Substitutions in an antibody Fv against a DUF1902 protein

The target is a DUF1902 domain-containing protein from Hyphomicrobiales, and the sequence used here may cover just one domain of it.

Target sequence: MIRHAVIRCAWDNDAGVWFVQETDIPGLMTEAPTLDALRRKLPIMIRDLDAFASGTEVELDLIAHAHERIRFEAA

The binder is an antibody Fv with a heavy chain (HC) and a light chain (LC), each numbered sequentially as shown.

Starting design: VH: QVQLVQSGAEVKKPGSSVKVSCKASGGTLSNFRFHWVRQAPGQGLEWMGGINPKWDTAMYNQRFKGRVTITADESTSTAYMELSSLRSEDTAVYYCARAGPSPLTGRVMLYWGQGTLVTVSS VL: DIVMTQTPLSLSVTPGQPASISCRSSQSLLDSFDLYTLHWYLQKPGQSPQLLIYFASNRASGVPDRFSGSGSGTDFTLKISRVEAEDVGVYYCMQKRQGQSTFGQGTKLEIK

Predicted complex (target, then binder):
């Protein structure tokens, strides 16, 4: 059986990092300056939390959001 | 206050199986990792394995993998440990333990049950 | 597998005197959260184990401040600044790395 876990990442503008905002994996709290850096450290940290047994196949849904408000002026 | 209540003592014959239960009650009831630890008479503590009920996946001490099955029922906050092919050296007190609620205490065995004596004899 | 070695295995202490228990691991216990996954448990006579110290130096709730933990890497120490009668029992260190947990052999503390 394939396990599914959701990791929702958000940008903290004041700190200049992407952080784990919400997740199915208890205790997973971390951040990184780029999404790529965050993605690379997550598997190691999840292993250290003993979230899944050895031999378990896990599908990680990494969801990152960016919100932008843009105002257009008529020419 | 969290309380872990285990099933009662058992006497078993070699070659049979035993299933011990551990029910968490009191305080805030939510999904937490459970562990099983045993202690043979006059001996030290030995971790057997653990489970997070939300994921229904167990981790085992490799010395026991193949004979121990750990399961959980999320809706009742109850963990189970089944040990098969019993031998006389499996005579021990079997403890359950539960993780705590915070990021740090969620990674340690904070609450402990009263222990269940399993005696394996002819 | 990580081997855990406790010394001494037995300790006899006059009340009011300090006690020190050493725990050494065969590999570093530092994890990806920059925490040392080394914990101390006490089993008093006839009782279930109880958590004393977690992640090397954090005292569990209700544990008197005469208990302290220290160490890093592979070498860890539990200290009792003034031993009291209720401190008798067996002390275990425990490591948790990569899905495996290992207790030390235990150190029996007795009152002299």
């Amino acid at each position: 059986m394939i396990r599914h876990a959701v990791i929702r990442c958000a940008w903290d503008n004041d700190a200049g990092v992407w952080f784990v905002q919400e997740t199915d994996i208890p205790g997973l709290m971390t951040e990184a300056p780029t999404l790529d850096a965050l993605r690379r450290k997550l598997p190691i940290m999840i292993r250290d939390l003993d979230a899944f047994a050895s031999g378990t196949e896990v599908e990680l849904d990494l969801i990152a959001h960016a919100h932008e408000r843009i105002r257009f002026e008529a020419a | 206050q969290v309380q872990l209540v285990q099933s009662g003592a058992e006497v078993k014959k070699p070659g049979s199986s035993v299933k011990v239960s551990c029910k968490a009650s009191g305080g805030t009831l939510s999904n937490f990792r459970f562990h099983w630890v045993r202690q043979a008479p006059g001996q030290g503590l030995e971790w057997m394995g653990g489970i997070n009920p939300k994921w229904d996946t167990a981790m085992y001490n490799q010395r026991f993998k193949g004979r121990v099955t750990i399961t959980a029922d999320e809706s009742t906050s109850t963990a189970y440990m089944e040990l098969s092919s019993l031998r006389s050296e499996d005579t021990a007190v079997y403890y359950c333990a539960r993780a705590g609620p915070s990021p740090l205490t969620g990674r340690v065995m904070l609450y402990w049950g009263q222990g269940t004596l399993v005696t394996v004899s002819s | 597998d990580i081997v855990m070695t406790q010394t001494p295995l037995s300790l006899s202490v006059t009340p009011g005197q300090p006690a020190s228990i050493s725990c050494r691991s065969s590999q570093s216990l530092l994890d990806s959260f920059d925490l040392y996954t080394l914990h101390w448990y006490l089993q008093k006579p006839g009782q279930s184990p109880q958590l004393l110290i977690y992640f090397a130096s954090n005292r569990a709730s209700g544990v008197p401040d005469r208990f302290s933990g220290s160490g890093s890497g592979t070498d860890f120490t539990l200290k009792i600044s003034r031993v009291e009668a209720e401190d008798v029992g067996v002390y275990y260190c425990m490591q948790k790395r990569q899905g495996q947990s290992t207790f030390g052999q235990g150190t029996k503390l007795e009152i002299k």

The site on the target includes a helical stretch (I44, M45, D48 and L49), the loop after it (D50 to A53, and T56), another loop (D24 to M29) and a piece of strand (R3 to A5). All structures and binding outcomes here are computer predictions, and none has been measured. Each trial is compared with the baseline, meaning the best design up to that point.

1. Does LC S32V help or hurt binding? It is predicted to hurt. In CDR-L1, the serine rests against target I44 and M45 and hydrogen-bonds to target D48 through both backbone and side chain. Valine replaces the hydroxyl with a branched hydrocarbon, which probably costs a bond to D48, though the variant has no reliable pose to confirm this. The serine stays.

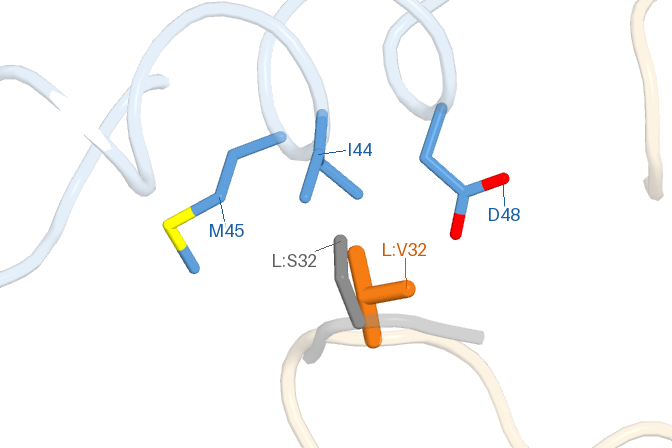
LC S32V is shown beside target I44, M45 and D48, with the old side chain in gray, the new one in orange and target residues in blue. The close-ups each come from a single predicted structure, whose polar contacts are dashed; the text follows the consensus of the predictions, so the two can differ.

2. Does HC T57A strengthen binding? No, predicted binding stays about the same. This CDR-H2 threonine lies against target R3, whereas alanine meets target F52, and nearby HC M59 loses its contact with target A53. The gains and losses may roughly cancel, and the baseline is unchanged.

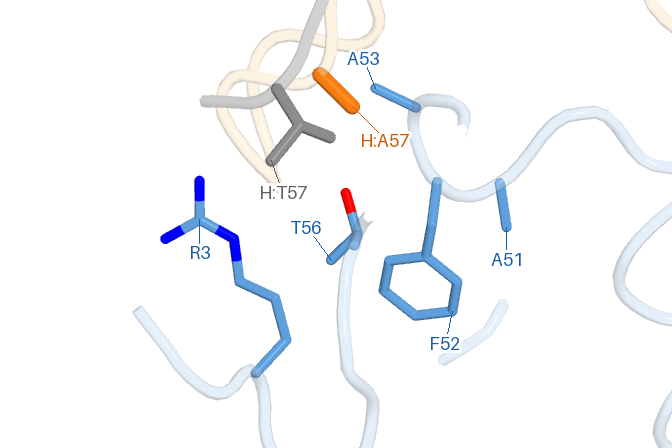
HC T57A is shown with target R3, F52, A53 and T56.

3. Would HC N52W/G106V be worth keeping? Yes, modelled binding improves with it. In CDR-H2, the asparagine only grazes target P26, while tryptophan reaches target I25, P26 and A51. In CDR-H3, the glycine has no lasting contact, while valine settles against target P26. LC F33 also picks up target L28. Both substitutions bring nonpolar surface to the proline ring, but this trial alone cannot divide the credit. The pair enters the baseline.

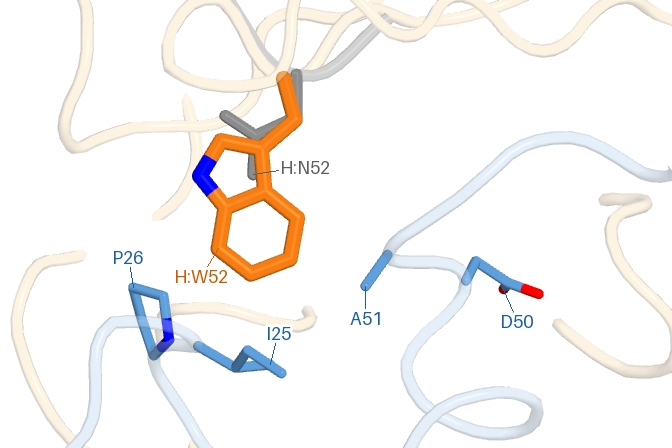
HC N52W is shown with target I25, P26, D50 and A51.

4. Does HC R107Y/LC G99N help or hurt? It hurts predicted binding badly. The CDR-H3 arginine hydrogen-bonds to the backbone of target D48 and leans on target L49, and the backbone of the CDR-L3 glycine bonds to target D50. The variant cannot be placed with confidence. Tyrosine may lack the arginine's flexible reach, or asparagine may disturb a loop shaped around glycine, and either could explain the loss. Neither is kept.

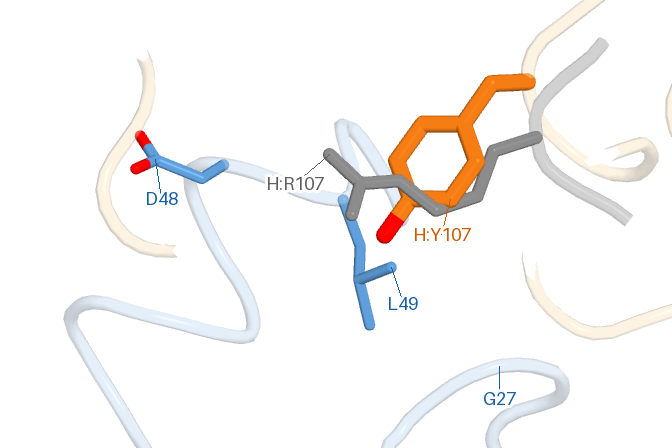
HC R107Y is shown with target G27, D48 and L49.

5. Does HC R33K make binding stronger? No, computed binding is much the same. The CDR-H1 arginine donates a hydrogen bond to the backbone of target L49, while lysine only brushes target D50. That bond seems dispensable, at least while a positive charge remains near the acidic residue. The baseline retains arginine.

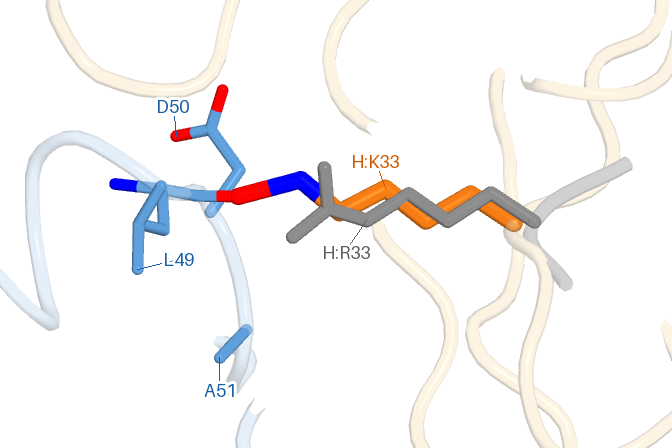
HC R33K is shown with target L49, D50 and A51.

6. Is LC S32R worth adopting? No, predicted binding declines sharply. The serine touches target M45 and hydrogen-bonds to target D48, and the arginine variant yields no dependable pose. A positive charge might look attractive beside an aspartate, but together with the valine result, this suggests a tight spot that needs a side chain both small and polar. The substitution is dropped.

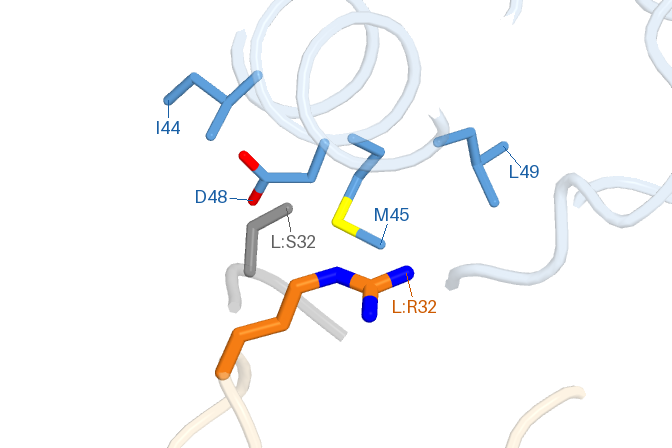
LC S32R is shown with target I44, M45, D48 and L49.

7. Does HC W52D/LC F33Y help or hurt? Neither, according to the prediction. Aspartate gives up the tryptophan's packing against target I25 and P26 and scarcely reaches target A51. In CDR-L1, tyrosine keeps the phenylalanine's contacts with target M45, D48 and L49, loses target L28 and adds a hydrogen bond to the M45 backbone. HC T57 also gains a bond to the backbone of target A51. The two substitutions may each be neutral or may offset one another, and the baseline stands.

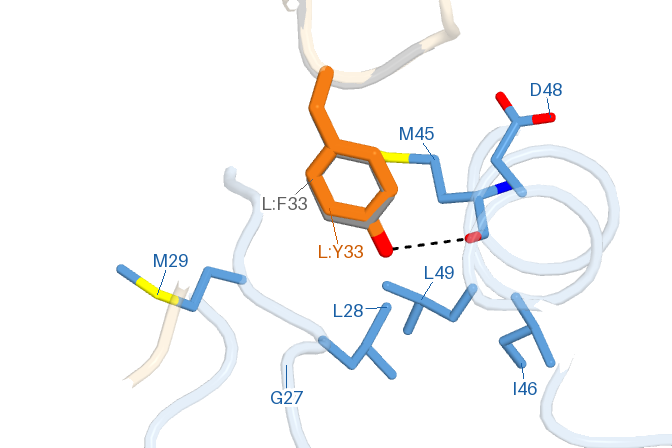
LC F33Y is shown with target L28, M45, D48 and L49.

8. Does HC W52N strengthen binding? Yes, it is predicted to. Restoring asparagine trades contacts with target I25, P26 and A51 for a faint touch on P26, and HC R33 loses its bond to target L49. In return, HC N31 bonds to the backbone of target D24 and meets P26, and HC T57 lies against target R3. The bulky tryptophan may have kept these neighbours from settling. This becomes the baseline, and because it differs from the start only by HC G106V, the valine can now be credited with a gain of its own.

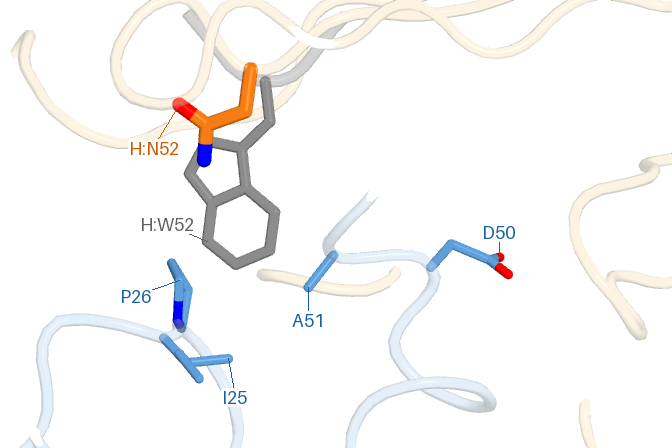
HC W52N is shown with target I25, P26, D50 and A51.

9. Would LC F33L be worth keeping? No, modelled binding declines with it. Phenylalanine spans target L28, M45, D48 and L49, while leucine reaches only M45 and L49. A flat ring probably covers this largely nonpolar patch better than a smaller, branched side chain does. Phenylalanine remains.

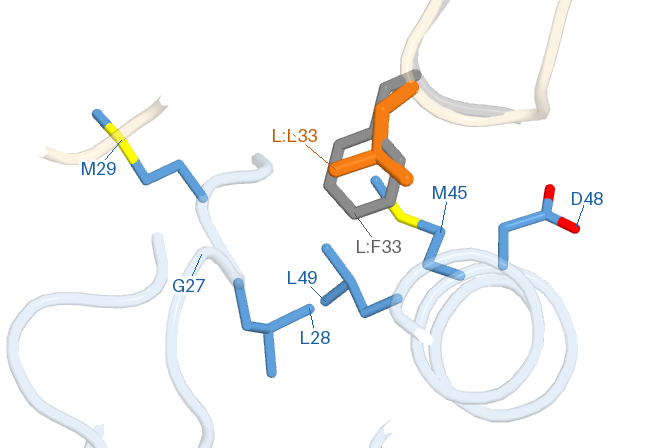
LC F33L is shown with target L28, M45, D48 and L49.

10. Does HC S102D help or hurt? It helps predicted binding. Neither serine nor aspartate makes a persistent contact with the target from this CDR-H3 position, so the contacts do not explain the gain. An effect on the loop's shape is one possibility. The aspartate is carried forward alongside HC V106.

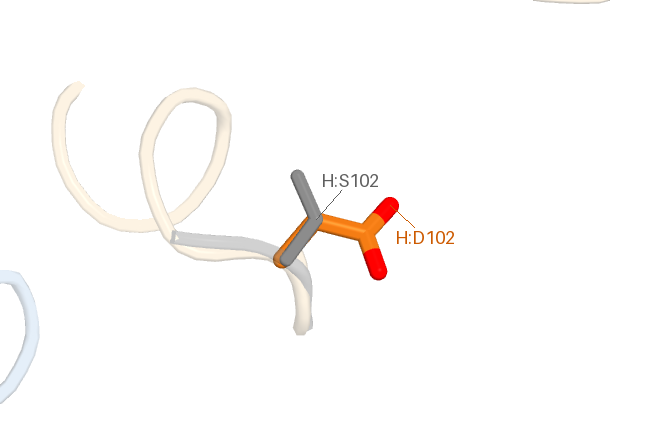
HC S102D is shown with no target residue near enough to draw.

11. Does HC R107M/LC S32E strengthen binding? No, computed binding gets far weaker, and no trustworthy pose emerges. Both original residues hydrogen-bond to target D48. Methionine's side chain cannot replace the arginine's bond, and glutamate would bring a longer, negatively charged side chain next to that aspartate. Both are plausible causes, but their effects cannot be separated here. The pair is set aside.

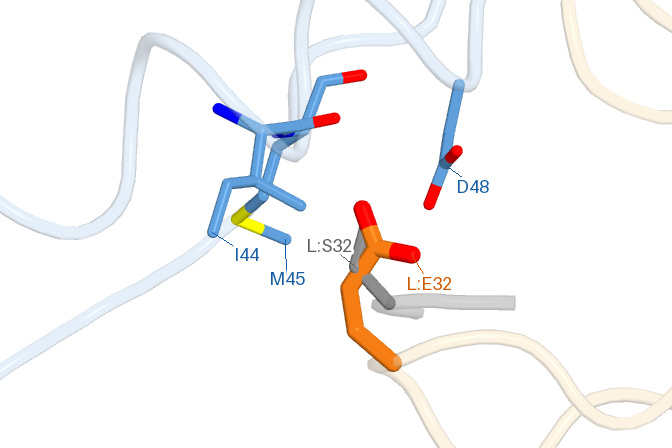
LC S32E is laid onto the baseline's pose beside target I44, M45 and D48.

12. Is LC F33M worth adopting? No, predicted binding falls. Methionine touches target M45 and L49, just as phenylalanine does in the current baseline, but neighbouring LC S32 loses its contact with M45. A flexible chain may seat CDR-L1 against the helix less firmly than a rigid ring. The baseline is unchanged.

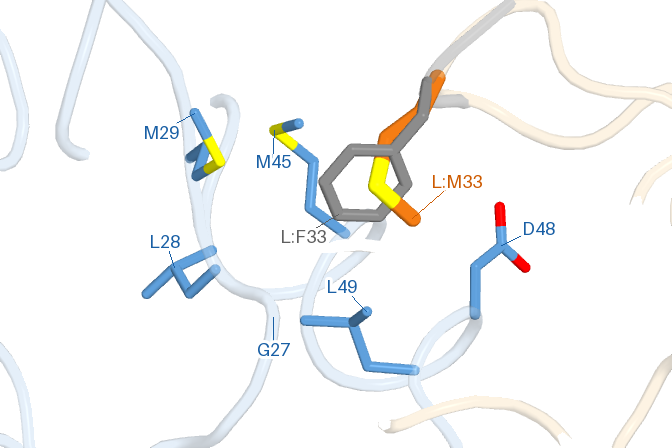
LC F33M is shown with target L28, M29, M45 and L49.

13. Does LC F33W help or hurt? It hurts in the model. Tryptophan keeps target M45 and L49, adds target L28 and M29, and bonds to the M45 backbone, while LC S32 gains a bond to the backbone of target I44. However, LC R97 loses its salt bridge to target D48, LC S32 loses contact with M45, and HC T57 loses a bond to the backbone of target A53. The larger ring seems to win local contacts by shifting the rest of the interface, and it is not kept.

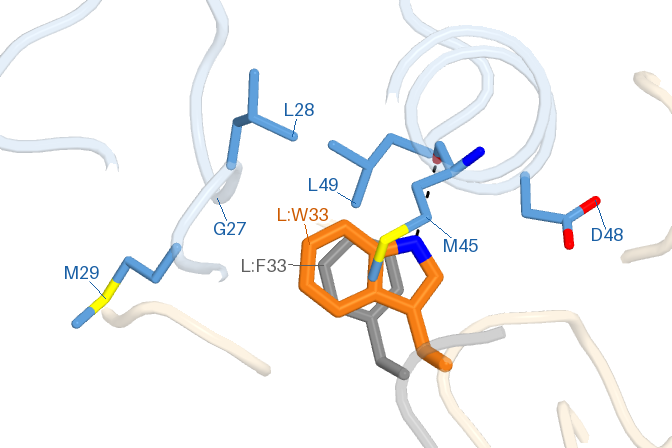
LC F33W is shown with target L28, M29, M45, D48 and L49.

14. Does HC L110A make binding stronger? No, predicted binding hardly moves. Neither leucine nor alanine steadily engages the target from this part of CDR-H3, which is consistent with the side chain mattering little to the interface. Leucine stays.

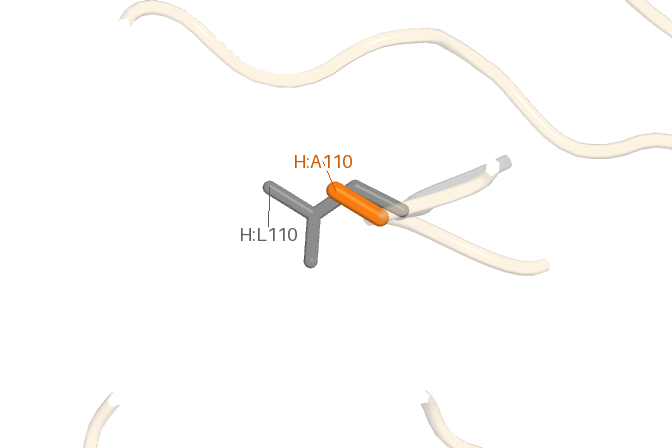
HC L110A is shown with no target residue in drawing range.

15. Would HC R107M/LC S32R be worth keeping? No, modelled binding drops steeply, and the variant's placement is uncertain. In the baseline, the HC arginine lies against target L49, the LC serine against target I44 and M45, and both bond to target D48. LC S32R was very damaging alone in trial 6, so it could account for this result without any contribution from the methionine. Neither is adopted.

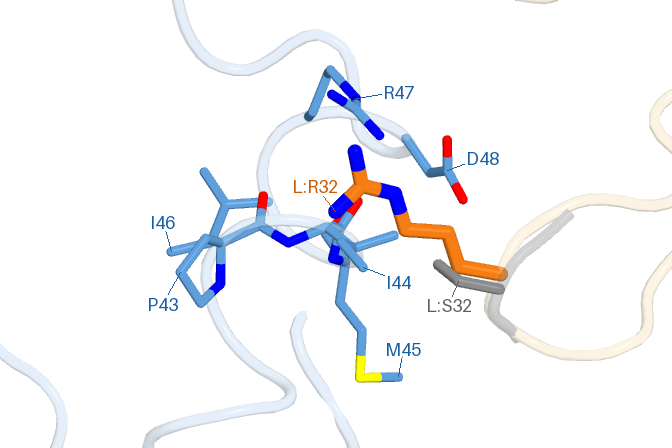
LC S32R is laid onto the baseline's pose beside target I44, M45, R47 and D48.

The best design in the series is the one from trial 10. It differs from the start by HC S102D/G106V and is predicted to bind far better, with a confidently modelled interface.

Final design: VH: QVQLVQSGAEVKKPGSSVKVSCKASGGTLSNFRFHWVRQAPGQGLEWMGGINPKWDTAMYNQRFKGRVTITADESTSTAYMELSSLRSEDTAVYYCARAGPDPLTVRVMLYWGQGTLVTVSS VL: DIVMTQTPLSLSVTPGQPASISCRSSQSLLDSFDLYTLHWYLQKPGQSPQLLIYFASNRASGVPDRFSGSGSGTDFTLKISRVEAEDVGVYYCMQKRQGQSTFGQGTKLEIK

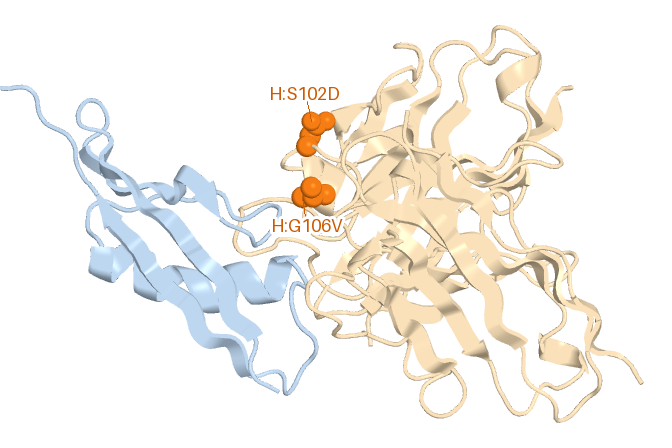
The final complex is shown with the target in pale blue, the binder in pale orange and the side chains of HC D102 and V106 as orange spheres.

The predictions favor a binder that surrounds target D48 and D50 with hydrogen bonds and positive charge. LC S32, LC R97 and HC R107 engage D48, while LC K96, LC G99 and HC R33 engage D50. Nonpolar contacts flank this centre: LC F33 covers target M45 and L49, HC V106 meets target P26, and HC W55, which no trial varies, lies across target R3 to A5 and F52.

The favored side chains are a small, polar serine at LC 32, a phenylalanine ring at LC 33, a compact hydrophobic valine at HC 106 and asparagine over tryptophan at HC 52. Aspartate is preferred at HC 102, for reasons the contacts leave open, while HC R33K, T57A and L110A make little difference. The predictions argue against valine or long, charged residues at LC 32, against leucine, methionine or tryptophan at LC 33, and against replacing HC R107 and LC G99 together, although neither is tested alone. Above all, they caution against bulk that adds contacts in one place at the expense of the surrounding interface.